Scientist: The target is a DUF3892 domain-containing protein from a Betaproteobacteria bacterium: MSARRIKAVRTRRLKGNEEVTHLGEGPGSGYRWLSVREVIRAIEAGERFYIEAGSESLLLSVQKASDGRKSLAVGFEPSAELLLTLPRDPG

The starting antibody Fv, numbered sequentially along each chain, is: VH: EVKLEESGGGLVQPGGSMKLSCVASRFESDLFRFNWVRQSPEKGLEWVAQIFSQAKNYATHYAESVKGRFTISRDDSKSSVYLQMNNLRAEDTGIYYCTGNQFLNWGQGTLVTVSA VL: DIVMTQAAPSVPVTPGESVSISCRSSKSLLNPNYGNLLYWFLQRPGQSPQLLIYRASKRLSGVPDRFSGSGSGTAFTLRISRVEAEDVGVYYCMQYLQFPYTFGAGTKLELK

Structure prediction before any mutation:
């Protein structure tokens, strides 16, 4: 029942835009890294992930583009843009 | 989709007490936070109180106008949120809404009338 | 407390016109990480408020694209292109930056 907290992201630049490639979870200073694809599969299998954004706890969901590509979304937003507010490295 | 339904409103004399309830459908109990918002012709929409989820240790916040008189609480096993209102005043009259995260979800409201 | 001001209490419109509704805050609503924490709601007659625009410019899923939000800091605008009969009601802005959350007094959109 408990949702899994994402605390950090890894990104890359693609055509000048920053894109999330991995999501980091876990207790303490070390993170267990999951690719975006792995997180999508886990959500579709019934697992729940969330982030903290200010005072908000926001659930991750999967959305599907018109061409069938799947991506993450945060809260009720149609995109994962808020993931970019997370740290890139362990503190 | 979270659905909210308030109940418990009615007529009460100044100085009296009343307890409002809000039943929530299917929600992420460890992540979902609740607010009470009231509406009157005189003051419009006015945020009253918030209770955080289990993830934030159920921390509470109150508008200054109700602090010390109102208590927000929740019972996740009953999918319910409560507002205990004590020492009620005429200015507490209004429609009370239960709302969720970022004010996305709103119940239908329950009317509270404080009148002699 | 952050004071939210909607200067116009009502705006009459003809169906098909475009209109703008203004909202000002007594303090900047810009958060460096999350953008402008300004929200717009519509309350249709006899209904609860419903969220339309979050973080100043983001449309909630299902809201028609004729609704758009703009502005930054202390001044914000909700624009409705080609107003339809279903758009009638009271529009509220709200700041979500800090407790206590505060609302504007509302602007009523009325068809002529």
């Amino acid at each position: 029942m408990s949702a899994r907290r994402i605390k950090a992201v890894r990104t890359r630049r693609l055509k000048g835009n920053e894109e999330v490639t991995h999501l980091g979870e876990g207790p303490g200073s070390g993170y267990r890294w999951l690719s975006v694809r792995e997180v999508i599969r886990a959500i579709e299998a019934g697992e729940r992930f969330y982030i903290e954004a200010g005072s908000e706890s926001l659930l991750l969901s999967v959305q599907k583009a018109s061409d069938g590509r799947k991506s993450l979304a945060v809260g009720f937003e149609p995109s994962a843009e808020l993931l970019l507010t997370l740290p890139r490295d362990p503190g | 989709e979270v659905k909210l339904e308030e109940s418990g409103g009615g007529l009460v004399q100044p100085g009296g007490s009343m307890k409002l309830s809000c039943v929530a459908s299917r929600f992420e109990s460890d992540l979902f936070r609740f607010n009470w918002v009231r509406q009157s012709p005189e003051k419009g929409l006015e945020w009253v109180a918030q209770i955080f989820s289990q993830a934030k240790n159920y921390a509470t916040h109150y508008a200054e106008s109700v602090k010390g008189r109102f208590t927000i609480s929740r019972d996740d096993s009953k999918s319910s949120v409560y507002l205990q209102m004590n020492n009620l005043r005429a200015e507490d009259t209004g429609i009370y809404y239960c709302t969720g995260n970022q004010f996305l979800n709103w119940g239908q409201g329950t009317l509270v009338t404080v009148s002699a | 407390d952050i004071v939210m001001t909607q200067a116009a209490p009502s705006v009459p419109v003809t169906p098909g016109e475009s209109v703008s509704i203004s909202c000002r805050s007594s303090k900047s609503l810009l958060n460096p990480n999350y953008g402008n924490l300004l929200y717009w709601f519509l309350q249709r007659p006899g209904q609860s408020p419903q969220l339309l625009i979050y973080r100043a410019s983001k449309r909630l899923s299902g809201v028609p694209d004729r609704f758009s939000g703009s502005g930054s800091g202390t001044a914000f605008t909700l624009r409705i292109s080609r107003v339809e009969a279903e758009d009638v009601g009271v529009y509220y802005c709200m700041q979500y930056l800090q407790f206590p959350y505060t609302f504007g007094a509302g602007t009523k959109l009325e068809l002529k």

All structures, and all judgments of how an edit affects binding, are computed rather than measured.

The first round is VH R33N/F52L/K56H. Arg33 and Phe52 touch the target's Ser55, while Arg33 and Lys56 form salt bridges with its Glu56 and Glu52, respectively. What happens?

Colleague: The predicted effect is positive, and all three edits carry forward. VH Asn33 and His56 hydrogen-bond to the backbone of target Ser55, His56 also bonds to target Glu52, and Leu52 still rests against that serine. Shorter polar side chains may fit this loop better, though no edit is tested alone.

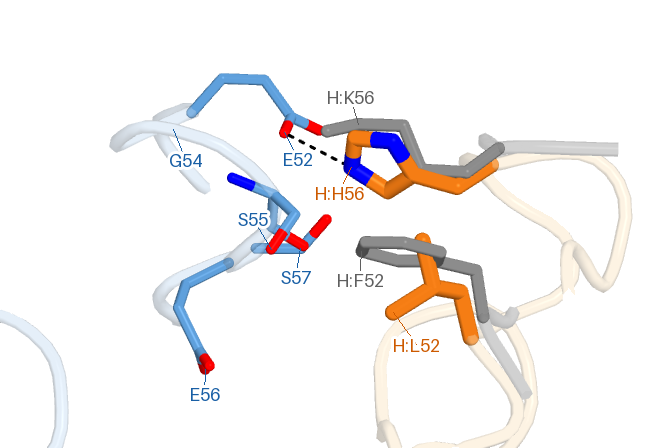
VH K56H/F52L beside target Glu52, Ser55 and Glu56, with old side chains gray, new ones orange and target residues blue. Dashes in these pictures mark polar contacts in a single prediction; the discussion ignores those that don't recur across predictions.

Scientist: Next is VL N33K/Y96K. Asn33 grazes target Thr85, and Tyr96 hydrogen-bonds to target Glu56.

Colleague: This is expected to help, so both stay. VL Lys33 lies against Thr85, and Lys96 forms a salt bridge with Glu56, which also gains a hydrogen bond from VH Asn33. Giving that glutamate a positive partner again plausibly contributes.

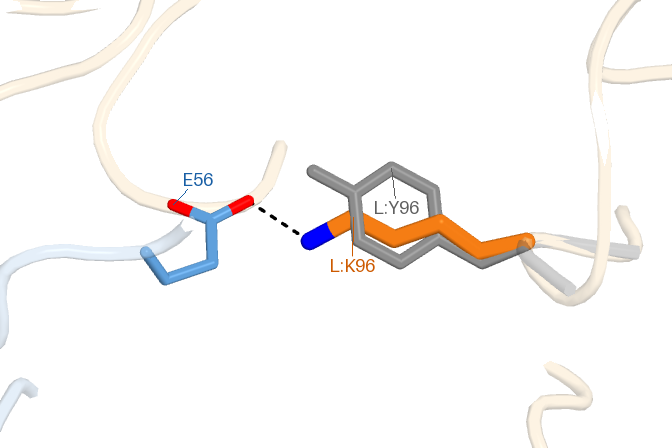
VL Y96K beside target Glu56.

Scientist: What about VH F27R/S53G with VL K96T? Phe27 rests on target Arg48, Ser53 brushes target Ser57, and Lys96 holds that new salt bridge.

Colleague: Predicted binding is about unchanged, and the edits are not kept. Arg27 only skims Arg48, and neither Gly53 nor Thr96 makes a lasting contact. The contacts don't explain why these losses are tolerated.

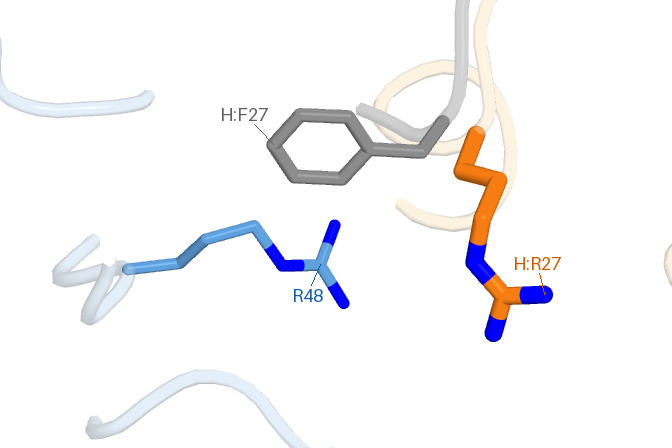
VH F27R beside target Arg48.

Scientist: And VH D30Y/L31M with VL L60F? On the target, Asp30 pairs with Arg48, Leu31 touches Ala3, Tyr50 and Ser57, and Leu60 meets Phe76.

Colleague: The predicted effect is negative, so they are dropped. Tyr30 touches target Ser2 and hydrogen-bonds to Arg48, Met31 trades Ser57 for target Leu59, and Phe60 stays on Phe76. The missing salt bridge may be the cost.

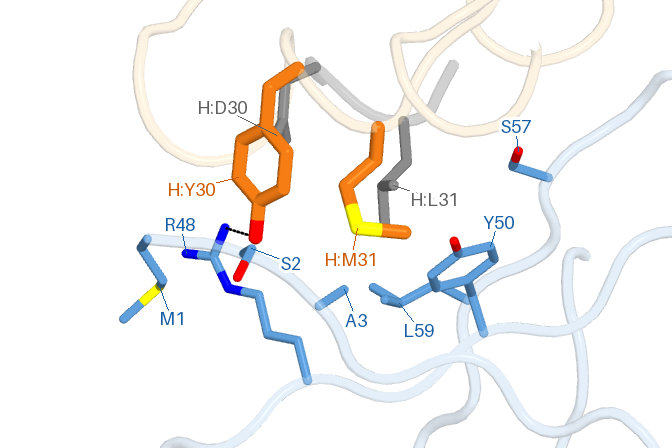
VH D30Y/L31M near target Ser2, Ala3, Arg48, Tyr50 and Leu59.

Scientist: Now VH A55N with VL N31H. Ala55 lightly touches target Tyr50, Glu52 and Ser57, while Asn31 has no stable contact.

Colleague: The prediction is neutral, leaving the best design so far in place. Asn55 hydrogen-bonds to Tyr50, and His31 finds no steady partner. Contacts lost at target Glu56 and Thr85 may offset the gain.

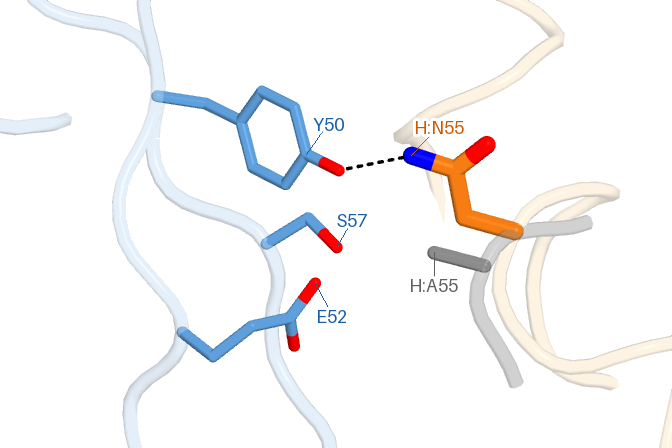
VH A55N near target Tyr50, Glu52 and Ser57.

Scientist: Take VH S53G with VL Y54L/R55L. Ser53 grazes target Ser57, and Tyr54 lies against target Phe76 and Glu77. Arg55 forms a salt bridge with that glutamate and touches target Leu82.

Colleague: These are expected to hurt badly and are discarded. Gly53 has no steady contact, Leu54 loses Phe76, and Leu55 scarcely reaches the target. Losing both aromatic packing and charge pairing on this target loop is the likely reason.

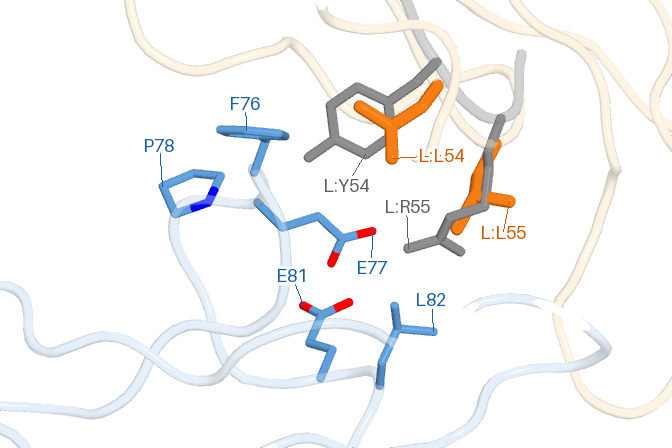
VL Y54L/R55L near target Phe76, Glu77 and Leu82.

Scientist: How about VH L31W/L104F with VL Y54E? Leu31 touches target Ala3, Tyr50 and Ser57. Leu104 and Tyr54 share target Phe76, and Tyr54 also meets target Glu77.

Colleague: The predicted effect is strongly negative, and nothing is kept. The antibody cannot be placed reliably on the target, so contacts offer no explanation. Crowding by larger rings and repulsion from Glu77 are only possibilities.

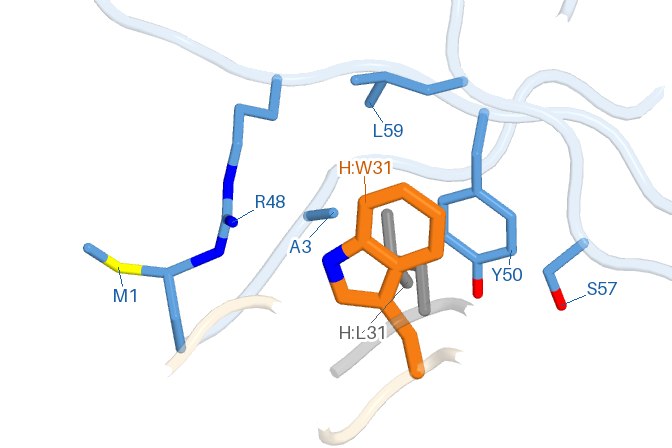
VH L31W with target Ala3, Tyr50, Ser57 and Leu59.

Scientist: Then comes VH A55N/L104K. Ala55 skims target Tyr50, Glu52 and Ser57, and Leu104 sits against target Phe76.

Colleague: The pair is expected to help and joins the best design so far. Asn55 rests on Tyr50 and hydrogen-bonds to Ser57, while Lys104 keeps the Phe76 contact. Lysine's carbon chain may cover the ring while its charge suits the acidic surroundings. A55N also appears in a neutral round, but with a different partner, so the credit remains shared.

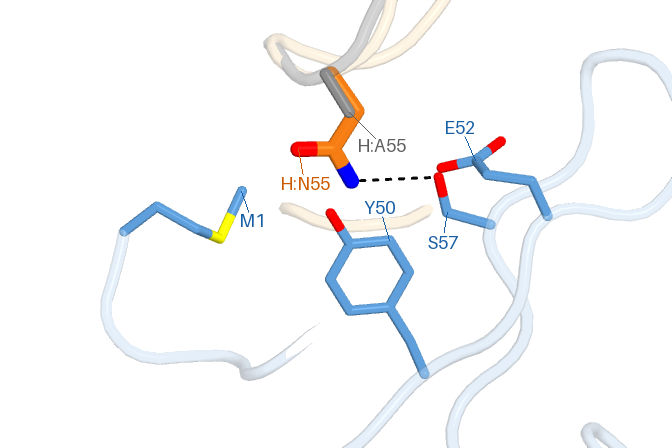
VH A55N beside target Tyr50, Glu52 and Ser57.

Scientist: What of VH K104R with VL Y54L? Both current residues touch target Phe76, and Tyr54 also touches target Glu77.

Colleague: Here the predicted effect is negative, so neither stays. Arg104 holds on to Phe76, but Leu54 reaches only Glu77. That again suggests the tyrosine's ring matters.

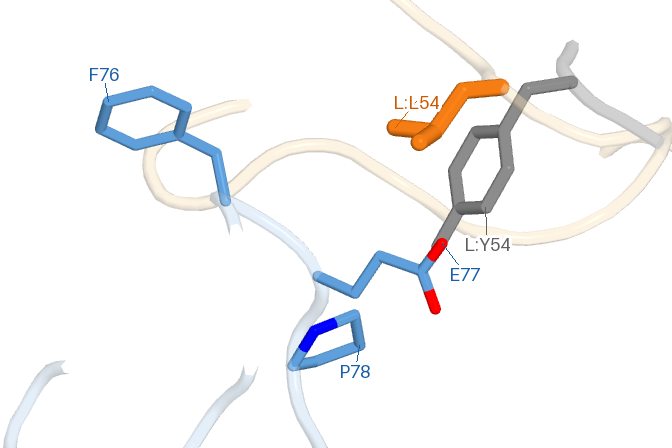
VL Y54L near target Phe76, Glu77 and Pro78.

Scientist: And VL Y54I/R55N? Tyr54 spans target Phe76 and Glu77, and Arg55 pairs with the latter.

Colleague: They are expected to hurt greatly and are set aside. Ile54 keeps only Phe76, and Asn55 hardly reaches Glu77. Leaving that glutamate without its packing and salt bridge probably accounts for much of this.

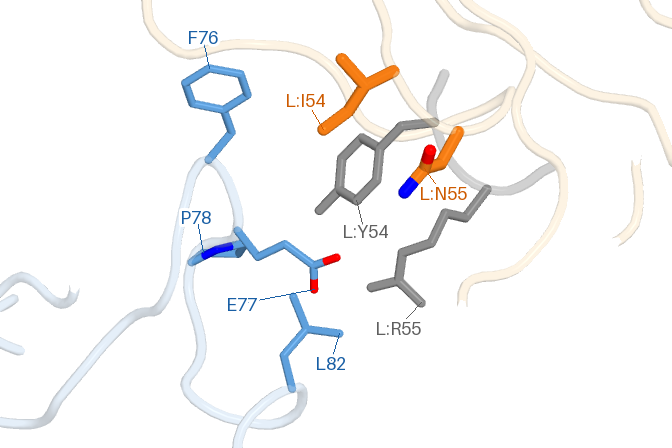
VL Y54I/R55N near target Phe76, Glu77 and Leu82.

Scientist: Next, VH L31W/H56L. Leu31 touches target Ser57 and Leu59, and His56 hydrogen-bonds to target Glu52 and the Ser55 backbone.

Colleague: A large negative effect is predicted, so both are dropped. Trp31 spreads over target Ala3, Arg48, Tyr50 and Leu59. Leu56 touches target Glu52 and Glu56, but its side chain cannot hydrogen-bond. Covering acids with a nonpolar group may be costly, as may tryptophan's bulk.

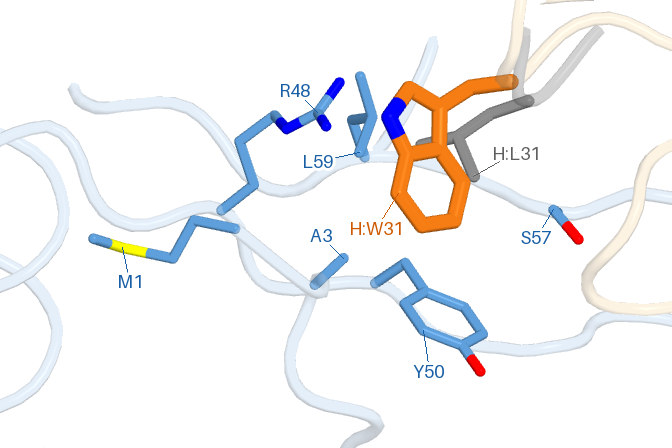
VH L31W near target Ala3, Arg48, Tyr50 and Leu59.

Scientist: Consider VH N33D with VL Y34N. Asn33 hydrogen-bonds to target Glu56 and the Ser55 backbone. Tyr34 nestles against target Ala53, Leu82 and Thr85 and bonds to the Gly54 backbone.

Colleague: This is expected to hurt severely and is not adopted. Asp33 puts a negative charge beside Glu56, while Asn34 merely brushes Leu82. Repulsion and lost packing could both contribute.

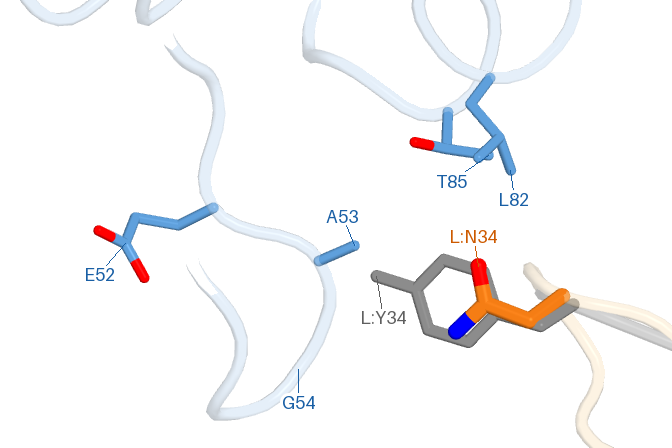
VL Y34N near target Ala53, Gly54, Leu82 and Thr85.

Scientist: What does VH D30Q/Q102L do? Asp30 pairs with target Arg48, and Gln102 lies against target Glu56, Leu58 and Phe76.

Colleague: Its predicted effect is strongly negative, so it is left out. Gln30 bonds to the backbone of target Ala3 instead, Leu102 loses Leu58, and VH Asn55 loses its contacts. VH Glu28 picks up a salt bridge to Arg48, apparently too little to compensate.

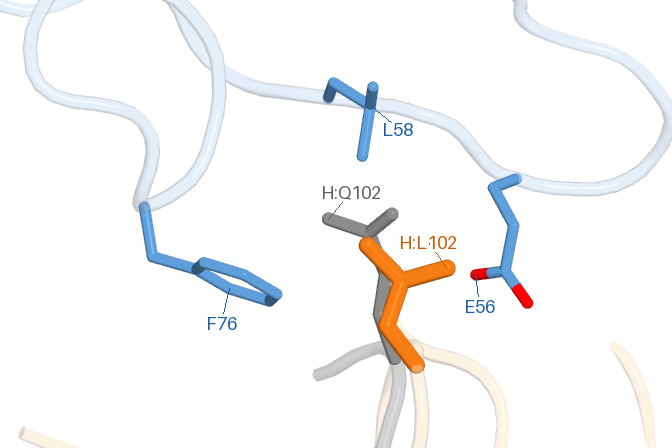
VH Q102L near target Glu56, Leu58 and Phe76.

Scientist: Now VH K104D with VL K96R. Lys104 rests on target Phe76, and Lys96 pairs with target Glu56.

Colleague: Together they are expected to hurt a great deal, and neither is kept. Asp104 still touches Phe76 and Arg96 retains the salt bridge, so those contacts don't explain it. An added acid may be unwelcome near the target's glutamates.

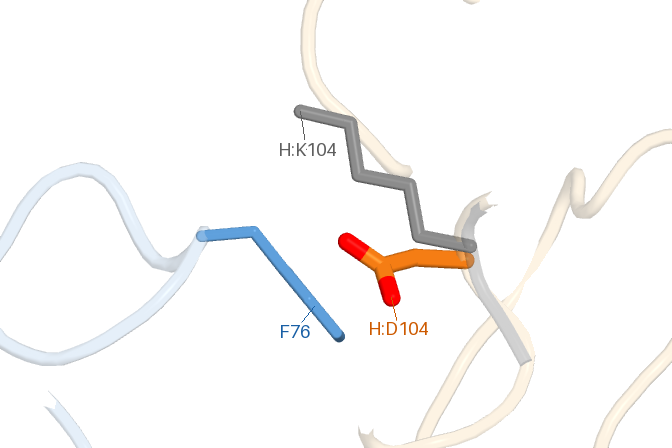
VH K104D beside target Phe76.

Scientist: And VL Y54W/R55H? Tyr54 covers target Phe76 and Glu77, and Arg55 makes the salt bridge to Glu77.

Colleague: The predicted effect is negative, and the best design so far stands. Trp54 preserves both contacts, but His55 has no stable partner, and VL Lys58 loses its salt bridge to target Glu81. Keeping a ring may soften the damage compared with the other paired edits here.

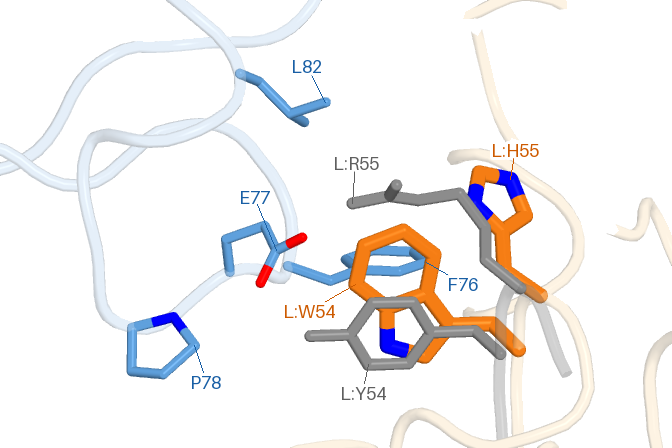
VL Y54W/R55H near target Phe76, Glu77 and Leu82.

Scientist: Which design is best overall?

Colleague: The one carrying VH R33N/F52L/A55N/K56H/L104K and VL N33K/Y96K. Its interface is modelled with confidence, and the predicted effect relative to the start is strongly positive: VH: EVKLEESGGGLVQPGGSMKLSCVASRFESDLFNFNWVRQSPEKGLEWVAQILSQNHNYATHYAESVKGRFTISRDDSKSSVYLQMNNLRAEDTGIYYCTGNQFKNWGQGTLVTVSA VL: DIVMTQAAPSVPVTPGESVSISCRSSKSLLNPKYGNLLYWFLQRPGQSPQLLIYRASKRLSGVPDRFSGSGSGTAFTLRISRVEAEDVGVYYCMQKLQFPYTFGAGTKLELK

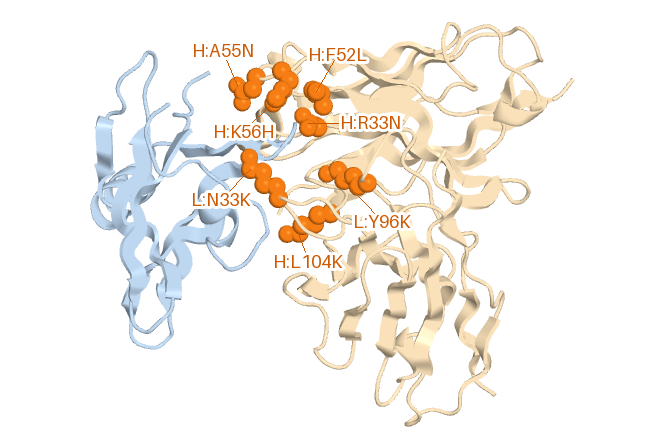
The final complex, with the target pale blue, the binder pale orange and side chains that differ from the start as orange spheres.

Scientist: So what does this target want from a binder?

Colleague: Along the target's stretch from Tyr50 to Ser57, the predictions favor compact hydrogen-bonding side chains at VH Asn33, Asn55 and His56, plus the ring of VL Tyr34. Around target Phe76, they favor an aromatic at VL 54, with packing from VH Gln102 and Lys104. They also favor opposite charges: VL Arg55 for target Glu77, VL Lys58 for target Glu81, VH Asp30 for target Arg48 and, less certainly, VL Lys96 for target Glu56.

They disfavor acids at VH 33 or 104, tryptophan at VH 31, leucine at VH 56 or 102, and removing the rings at VL 34 or 54. Since every round combines edits, each single-position preference remains an inference.